Biochemist: The target is a Streptomyces peptidase inhibitor: MKKTRSAGTRTVRWAGAVMLSVVGLSLTAPQAQAAKSDCYAGAFCAYTQDSFAGTPGKVYENNTDLTGFNSFAHPKSIYNHGNSCDVTIYTGKGYTGSQMTIERGDAYTLGSGSTFRLNGIASNKWVNCR

The starting binder is: DLEEELKSLDKMAHTLFKMIVKTRRKIRRAASKGNTKETAKLTEILITLRILEDIVGKRIEEVQEKM

Predicted starting complex, target first:
């Protein structure tokens, strides 16, 4: 009688798939589209709620001082719906402090440890226009 | 010293957000090429970065409440 080998020994390698769960999906998957649509074409928008909820603050131009604009003080999501440009955002007025360029069409939920959620967006500049 | 810790945490928060932005860009490029293996690897990295961002944010809140 020949002993048969178990068929289950091959490549039960690992499955990182579990790690791709909810968190990964929310970072790469579409967000609630209706709330994002409140950020009109041409605008860079900041939301005070997660997942693009509520009415965003909208800016269409360069701004050296956004500190009086509540939506930009501690944003929880941001969306560059600009027509042709990327937008560079800054934690300081007059294009100072920490900075990050948000490419046209990009949207982010800002985690609780994001410097732009914590310190706010105090100025913005449209860049890399086509 | 809580002020020194807060300064370090703020720097970490900025670095983490920069890494998240870059990782999402890499995921888009890998996905556009149909590279499912690299996309999965980068997605694991992204998940880790978002967890670290949350941990840093919670510690920042704790430090600020103590100040």
């Amino acid at each position: 009688m020949k002993k048969t080998r178990s068929a289950g020994t091959r490549t039960v390698r690992w499955a990182g798939a579990v790690m791709l769960s909810v968190v990964g999906l929310s970072l790469t998957a579409p967000q609630a589209q209706a709330a994002k649509s409140d950020c009109y074409a041409g605008a860079f928008c900041a939301y005070t709620q997660d997942s693009f909820a509520g009415t965003p603050g909208k800016v269409y131009e360069n701004n050296t001082d956004l500190t009086g604009f509540n939506s930009f003080a501690h944003p929880k999501s941001i969306y560059n719906h600009g027509n042709s440009c990327d937008v560079t955002i800054y934690t300081g007025k007059g294009y100072t402090g920490s900075q990050m360029t948000i490419e046209r069409g990009d949207a982010y939920t800002l985690g609780s440890g994001s410097t732009f959620r914590l310190n706010g967006i105090a100025s913005n500049k449209w860049v890399n226009c086509r | 010293d809580l002020e020194e810790e807060l300064k370090s945490l703020d720097k970490m928060a900025h670095t983490l957000f920069k890494m998240i932005v870059k990782t999402r860009r890499k995921i888009r490029r890998a996905a556009s090429k149909g590279n499912t293996k690299e996309t999965a690897k980068l997605t694991e990295i992204l998940i880790t970065l978002r967890i670290l961002e949350d941990i840093v944010g919670k510690r920042i809140e704790e430090v600020q409440e103590k100040m």

Where do they meet?

Structural biologist: The site spans the target's strands at Q99 to T101 and D106 to L110, nearby loops including G111 to S114, and helical residues from T115 to N119. The binder's first helix brings F17 and V21 against hydrophobic side chains there, while its second reaches the G111 loop. Residues numbered 98 or higher are always the target's. All structures and binding outcomes here are computed, and none has been measured.

Biochemist: Taking the starting binder as the template, is D10Y+H14W predicted to be an improvement?

Structural biologist: Yes, a large one. In the first helix, D10 hydrogen-bonds to the target's T115 and N119, whereas Y10 rests against L118. H14 touches S98 and T115; W14 also reaches M100 and F116, and its backbone hydrogen-bonds to T115. The pose shifts and sheds some contacts, but the larger rings probably bury more hydrophobic surface. Neither substitution can take sole credit, and both enter the template.

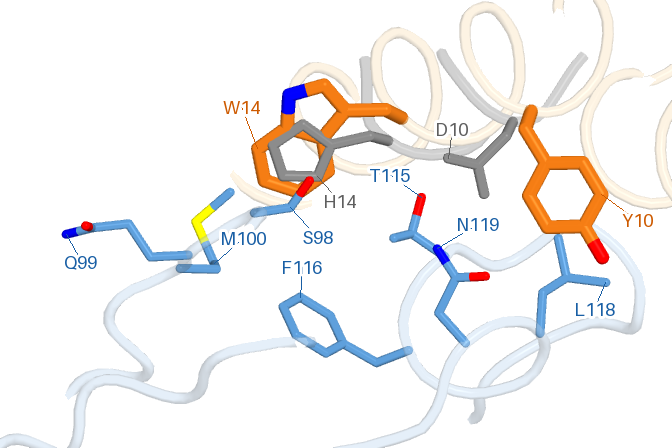
D10Y and H14W near the target's M100, T115, F116 and L118, with old side chains gray, new ones orange and target residues blue. Only one of the repeated predictions is pictured each time, with dashes for its possible hydrogen bonds; some don't hold up in repeat predictions, and the text doesn't count them.

Biochemist: Could R28H+R50Q weaken the interaction with the target?

Structural biologist: Yes, it is predicted to weaken it greatly, and no reliable complex emerges. The binder's R28 forms salt bridges with E103 and D106, which a shorter, mostly neutral histidine is unlikely to keep. R50 only grazes T109, so I suspect position 28 more.

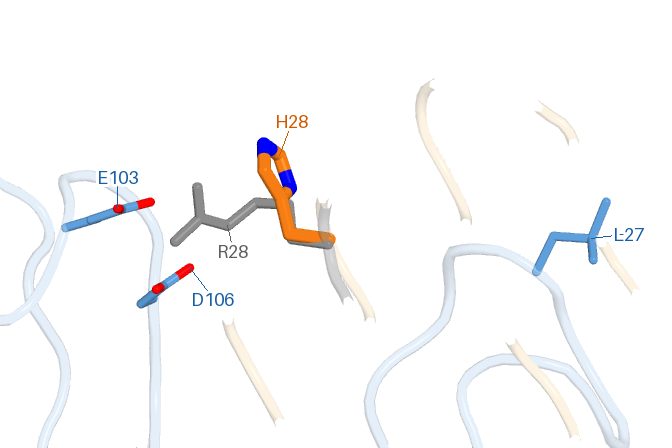
R28H beside the target's E103 and D106.

Biochemist: Would W14H+K18Q hurt the binder's grip?

Structural biologist: Yes, badly, according to the prediction, which leaves the placement uncertain. Histidine offers less surface to the target's M100 and F116 than tryptophan, and glutamine replaces a lysine lying along M100. Thinner cover over that patch may be the cause.

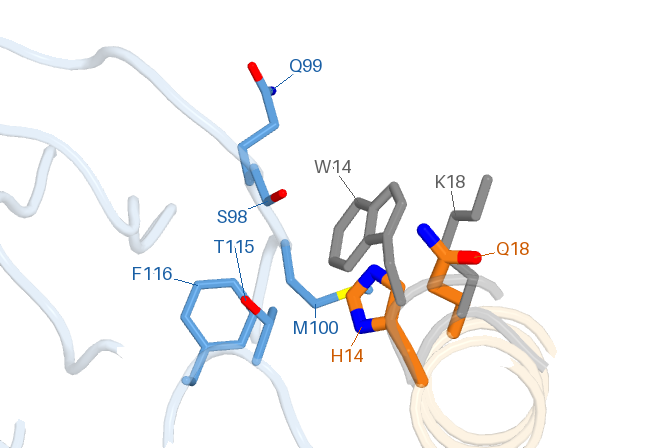
W14H and K18Q with the target's S98, M100, T115 and F116.

Biochemist: Does T43V+E61S come out ahead of the template?

Structural biologist: No, it is a large predicted step backward, with no dependable pose. Both sit in the binder's second helix, where T43 has no consistent contact and E61 just brushes S112. The contacts don't explain this result.

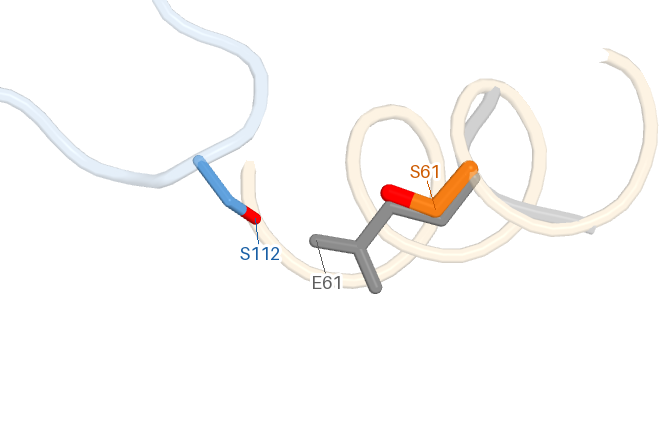
E61S near the target's S112, with the variant laid onto the template's pose.

Biochemist: Might Y10W+V21Y loosen the interaction?

Structural biologist: Yes, modelled binding falls sharply. W10 keeps L118 and adds T115. V21 nestles against the target's M100 and Y108; Y21 leaves Y108 for I102 and hydrogen-bonds to D106 and the E103 backbone. Meanwhile the binder's R25 and E53 lose their bonds to the T101 and G111 backbones. The bulkier rings may disturb the fit more than the new bonds repay.

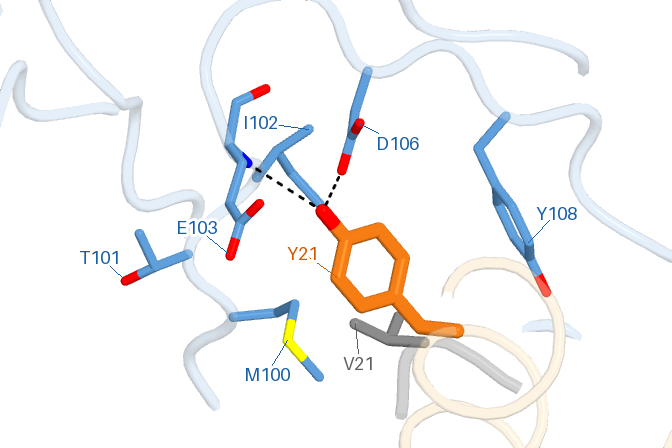
V21Y among the target's M100, I102, E103, D106 and Y108.

Biochemist: Would R25Q+E53D cost the binder its hold?

Structural biologist: Its predicted hold is much poorer, with no convincing placement. R25 pairs with the target's E103 and bonds to the T101 backbone, while E53 bonds to the G111 backbone and lies along G113 and S114. Losing the positive charge, or shortening either side chain, could undo these anchors.

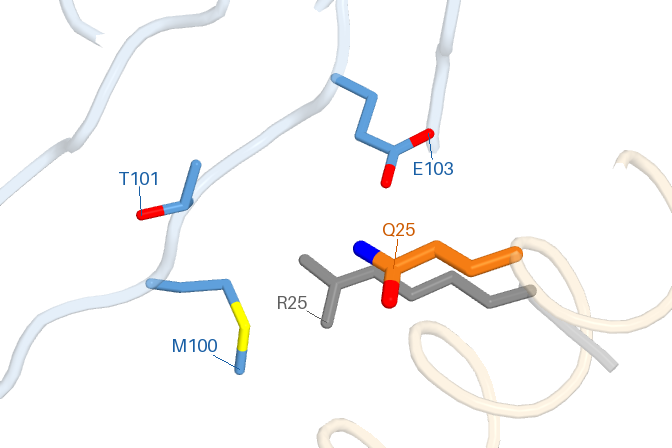
R25Q beside the target's M100, T101 and E103.

Biochemist: Is Y10D+R24P expected to beat the template?

Structural biologist: No, it is expected to do far worse, and the pose is unresolved. Aspartate removes the ring against the target's L118. R24 lies against Y108 and bonds to the A107 backbone; proline cannot donate that bond and probably distorts the first helix.

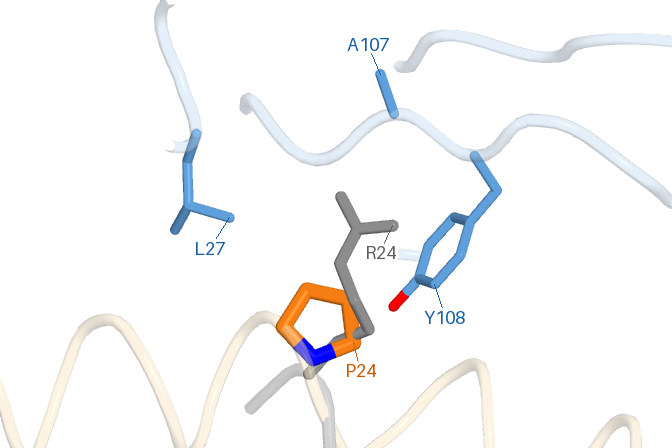
R24P near the target's A107 and Y108, with the variant laid onto the template's pose.

Biochemist: Could Y10W+V21H weaken binding?

Structural biologist: Yes, considerably, in the prediction. W10 touches L118 and N119. H21 keeps M100 but loses Y108, and it bonds to the T101 backbone as R25 lets go of it. The bonds from W14 to T115 and E53 to G111 also vanish. This resembles the Y21 design, but both carry W10, so position 21 cannot be blamed alone.

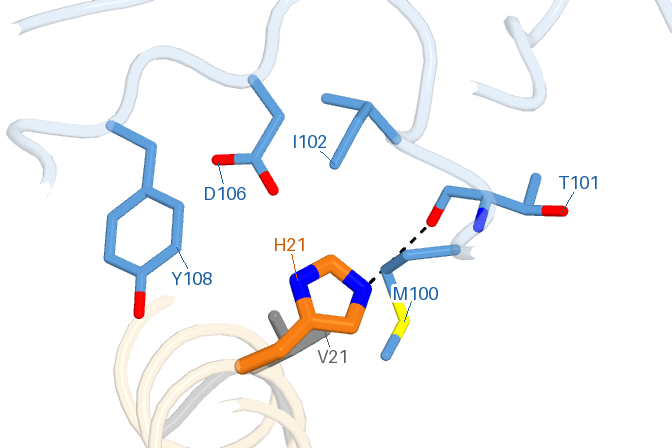
V21H with the target's M100, T101 and Y108.

Biochemist: Would Y10Q+R28A hurt the grip?

Structural biologist: Yes, the computed grip is far weaker, with no trustworthy arrangement. Glutamine gives L118 less hydrophobic surface, and alanine cannot pair with the target's E103 or D106. As with R28H, the charge facing those acids may matter.

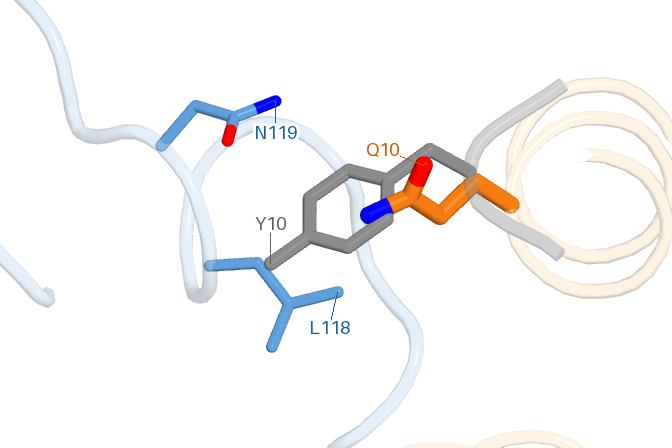
Y10Q next to the target's L118 and N119.

Biochemist: Does the prediction favor W14S+V21M over the template?

Structural biologist: No, it puts that design far behind and settles on no pose. Serine would leave bare much of the target surface that W14 covers. Methionine is hydrophobic like valine, but may be too long for the space by M100 and Y108.

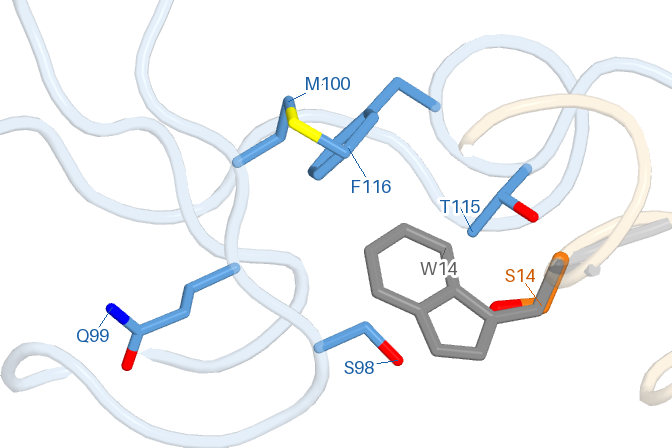
W14S near the target's S98, M100, T115 and F116, with the variant laid onto the template's pose.

Biochemist: Could E53L+I60M weaken the interaction?

Structural biologist: Yes, the predicted loss is large, and the binder's position becomes uncertain. Leucine's side chain cannot hydrogen-bond to the target's G111 backbone as E53 does. Methionine, more flexible than I60, may also sit less snugly against L118.

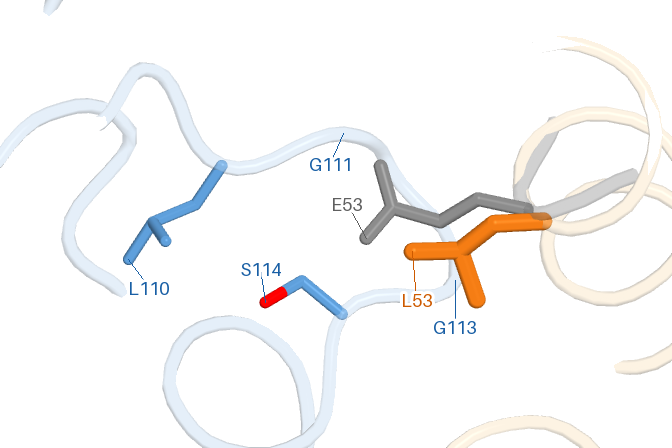
E53L by the target's G111, G113 and S114, with the variant laid onto the template's pose.

Biochemist: Would Y10K+E53Y harm the binder's hold?

Structural biologist: Yes, severely, as modelled. K10 scarcely reaches L118. Y53 keeps the G111 bond but loses G113 and S114. Although the binder's R24 gains a salt bridge to D106, F17 leaves F116 and W14 loses its T115 bond. Keeping the G111 bond is apparently not enough.

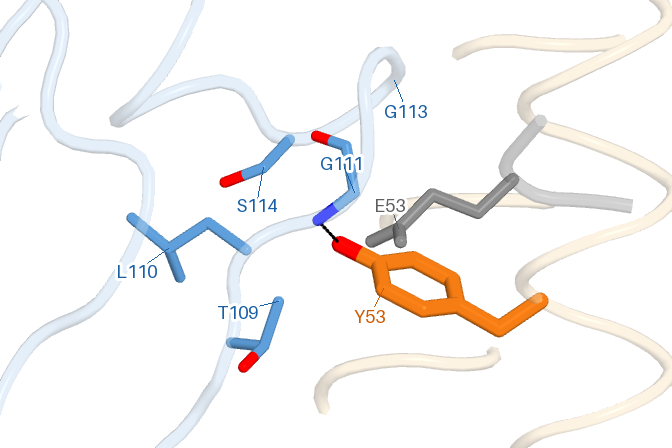
E53Y alongside the target's G111, G113 and S114.

Biochemist: Is E53L+G57P a predicted advance on the template?

Structural biologist: No, it is a major setback, without a credible pose. Leucine again removes the polar group facing G111. The binder's G57 only skims S112 and G113, but proline there could kink the second helix beside that loop.

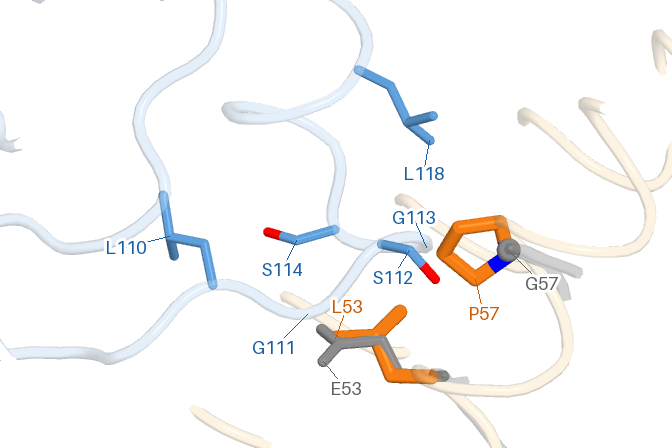
E53L and G57P along the target's G111 to S114, with the variant laid onto the template's pose.

Biochemist: Might Y10Q+E53D weaken the association?

Structural biologist: Yes, it is computed to be much weaker. Q10 still touches L118, but D53 has no lasting contact, perhaps because it is too short to reach the loop. The binder shifts, gaining a bond from G57 to S112 while losing W14's bond to T115 and I60's contact with L118.

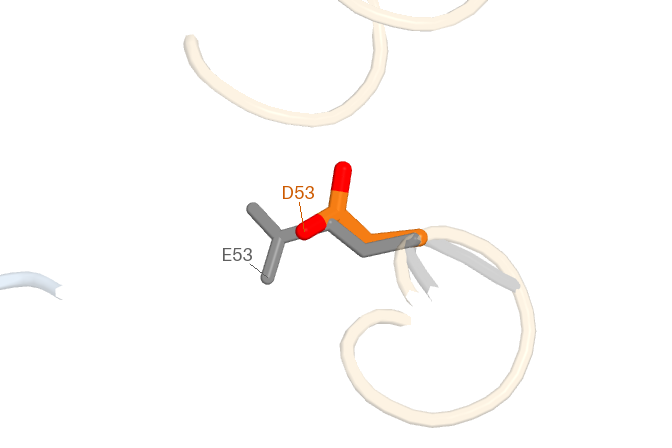
E53D with the template laid onto the new pose and no target residue close enough to draw.

Biochemist: Would K11A+E53Q hurt the grip?

Structural biologist: No, it is predicted to improve it. Position 11 has no regular target contact either way. Q53 preserves glutamate's contacts with G111, G113 and S114 and adds a backbone-to-backbone hydrogen bond with G113, while the binder's D54 gains a bond to the S112 backbone. A neutral amide of the same length may suit this loop better, though alanine could also help by stabilizing the first helix. Both substitutions join the template.

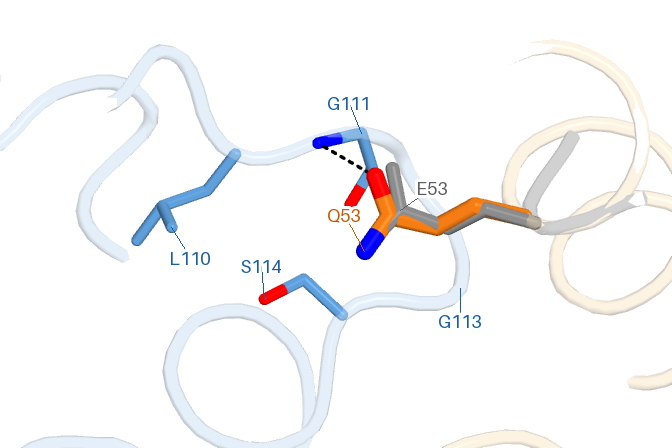
E53Q against the target's L110, G111, G113 and S114.

Biochemist: Is F17I+V21A expected to improve on that template?

Structural biologist: No, it is predicted to be far worse, with no well-defined complex. F17 sits among the target's M100, L110 and F116, and V21 meets M100 and Y108. Shrinking both probably leaves gaps in the hydrophobic center.

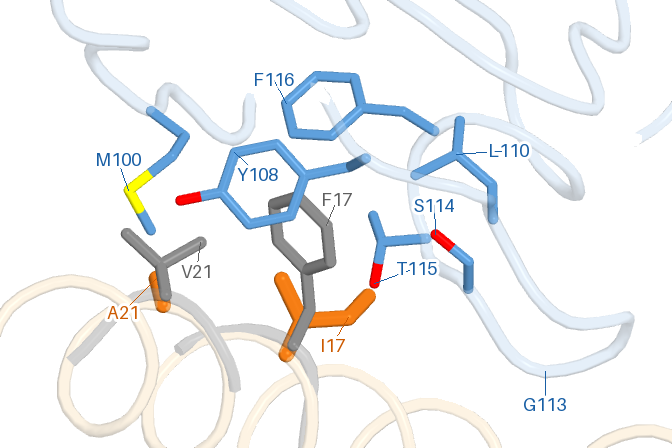
F17I and V21A near the target's M100, Y108, L110 and F116, with the variant laid onto the template's pose.

Biochemist: Could D1S+L42N weaken the interaction?

Structural biologist: Unlikely; predicted binding stays about the same. Neither the binder's N-terminal residue nor position 42 in the second helix engages the target steadily, before or after. A salt bridge appears between the binder's R29 and E103 without evident benefit, and the template is unchanged.

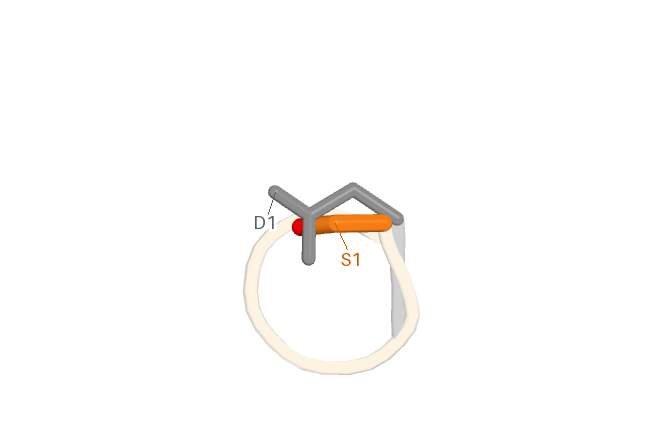
D1S with the template laid onto the new pose and no target residue close enough to draw.

Biochemist: Which design is best overall?

Structural biologist: The one carrying D10Y+K11A+H14W+E53Q, which has a confidently modelled interface and far better predicted binding than the start: DLEEELKSLYAMAWTLFKMIVKTRRKIRRAASKGNTKETAKLTEILITLRILQDIVGKRIEEVQEKM

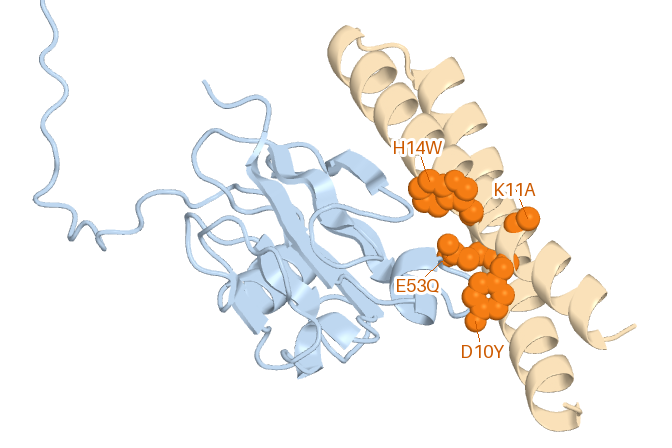
The whole final complex, with the target pale blue, the binder pale orange and side chains that differ from the start as orange spheres.

Biochemist: So what does this target want from a binder?

Structural biologist: Substitutions came in pairs, so individual preferences are inferences. The predictions favor a hydrophobic first-helix face: Y10 against the target's L118, W14 over M100 and T115, F17 among M100, L110 and F116, and compact V21 by M100 and Y108. The binder's K18, I20 and R24 flank that patch, and R25 and R28 supply positive charge for E103 and D106. On the second helix, they favor glutamine at 53 along the G111 loop, D54 bonding to the S112 backbone, and I60 against L118.

They argue against shrinking the aromatics, resizing V21, removing those arginines, putting aspartate, leucine or tyrosine at 53, and placing proline within either helix. Extra hydrogen bonds are no guarantee of better predicted binding when established contacts are lost to make them.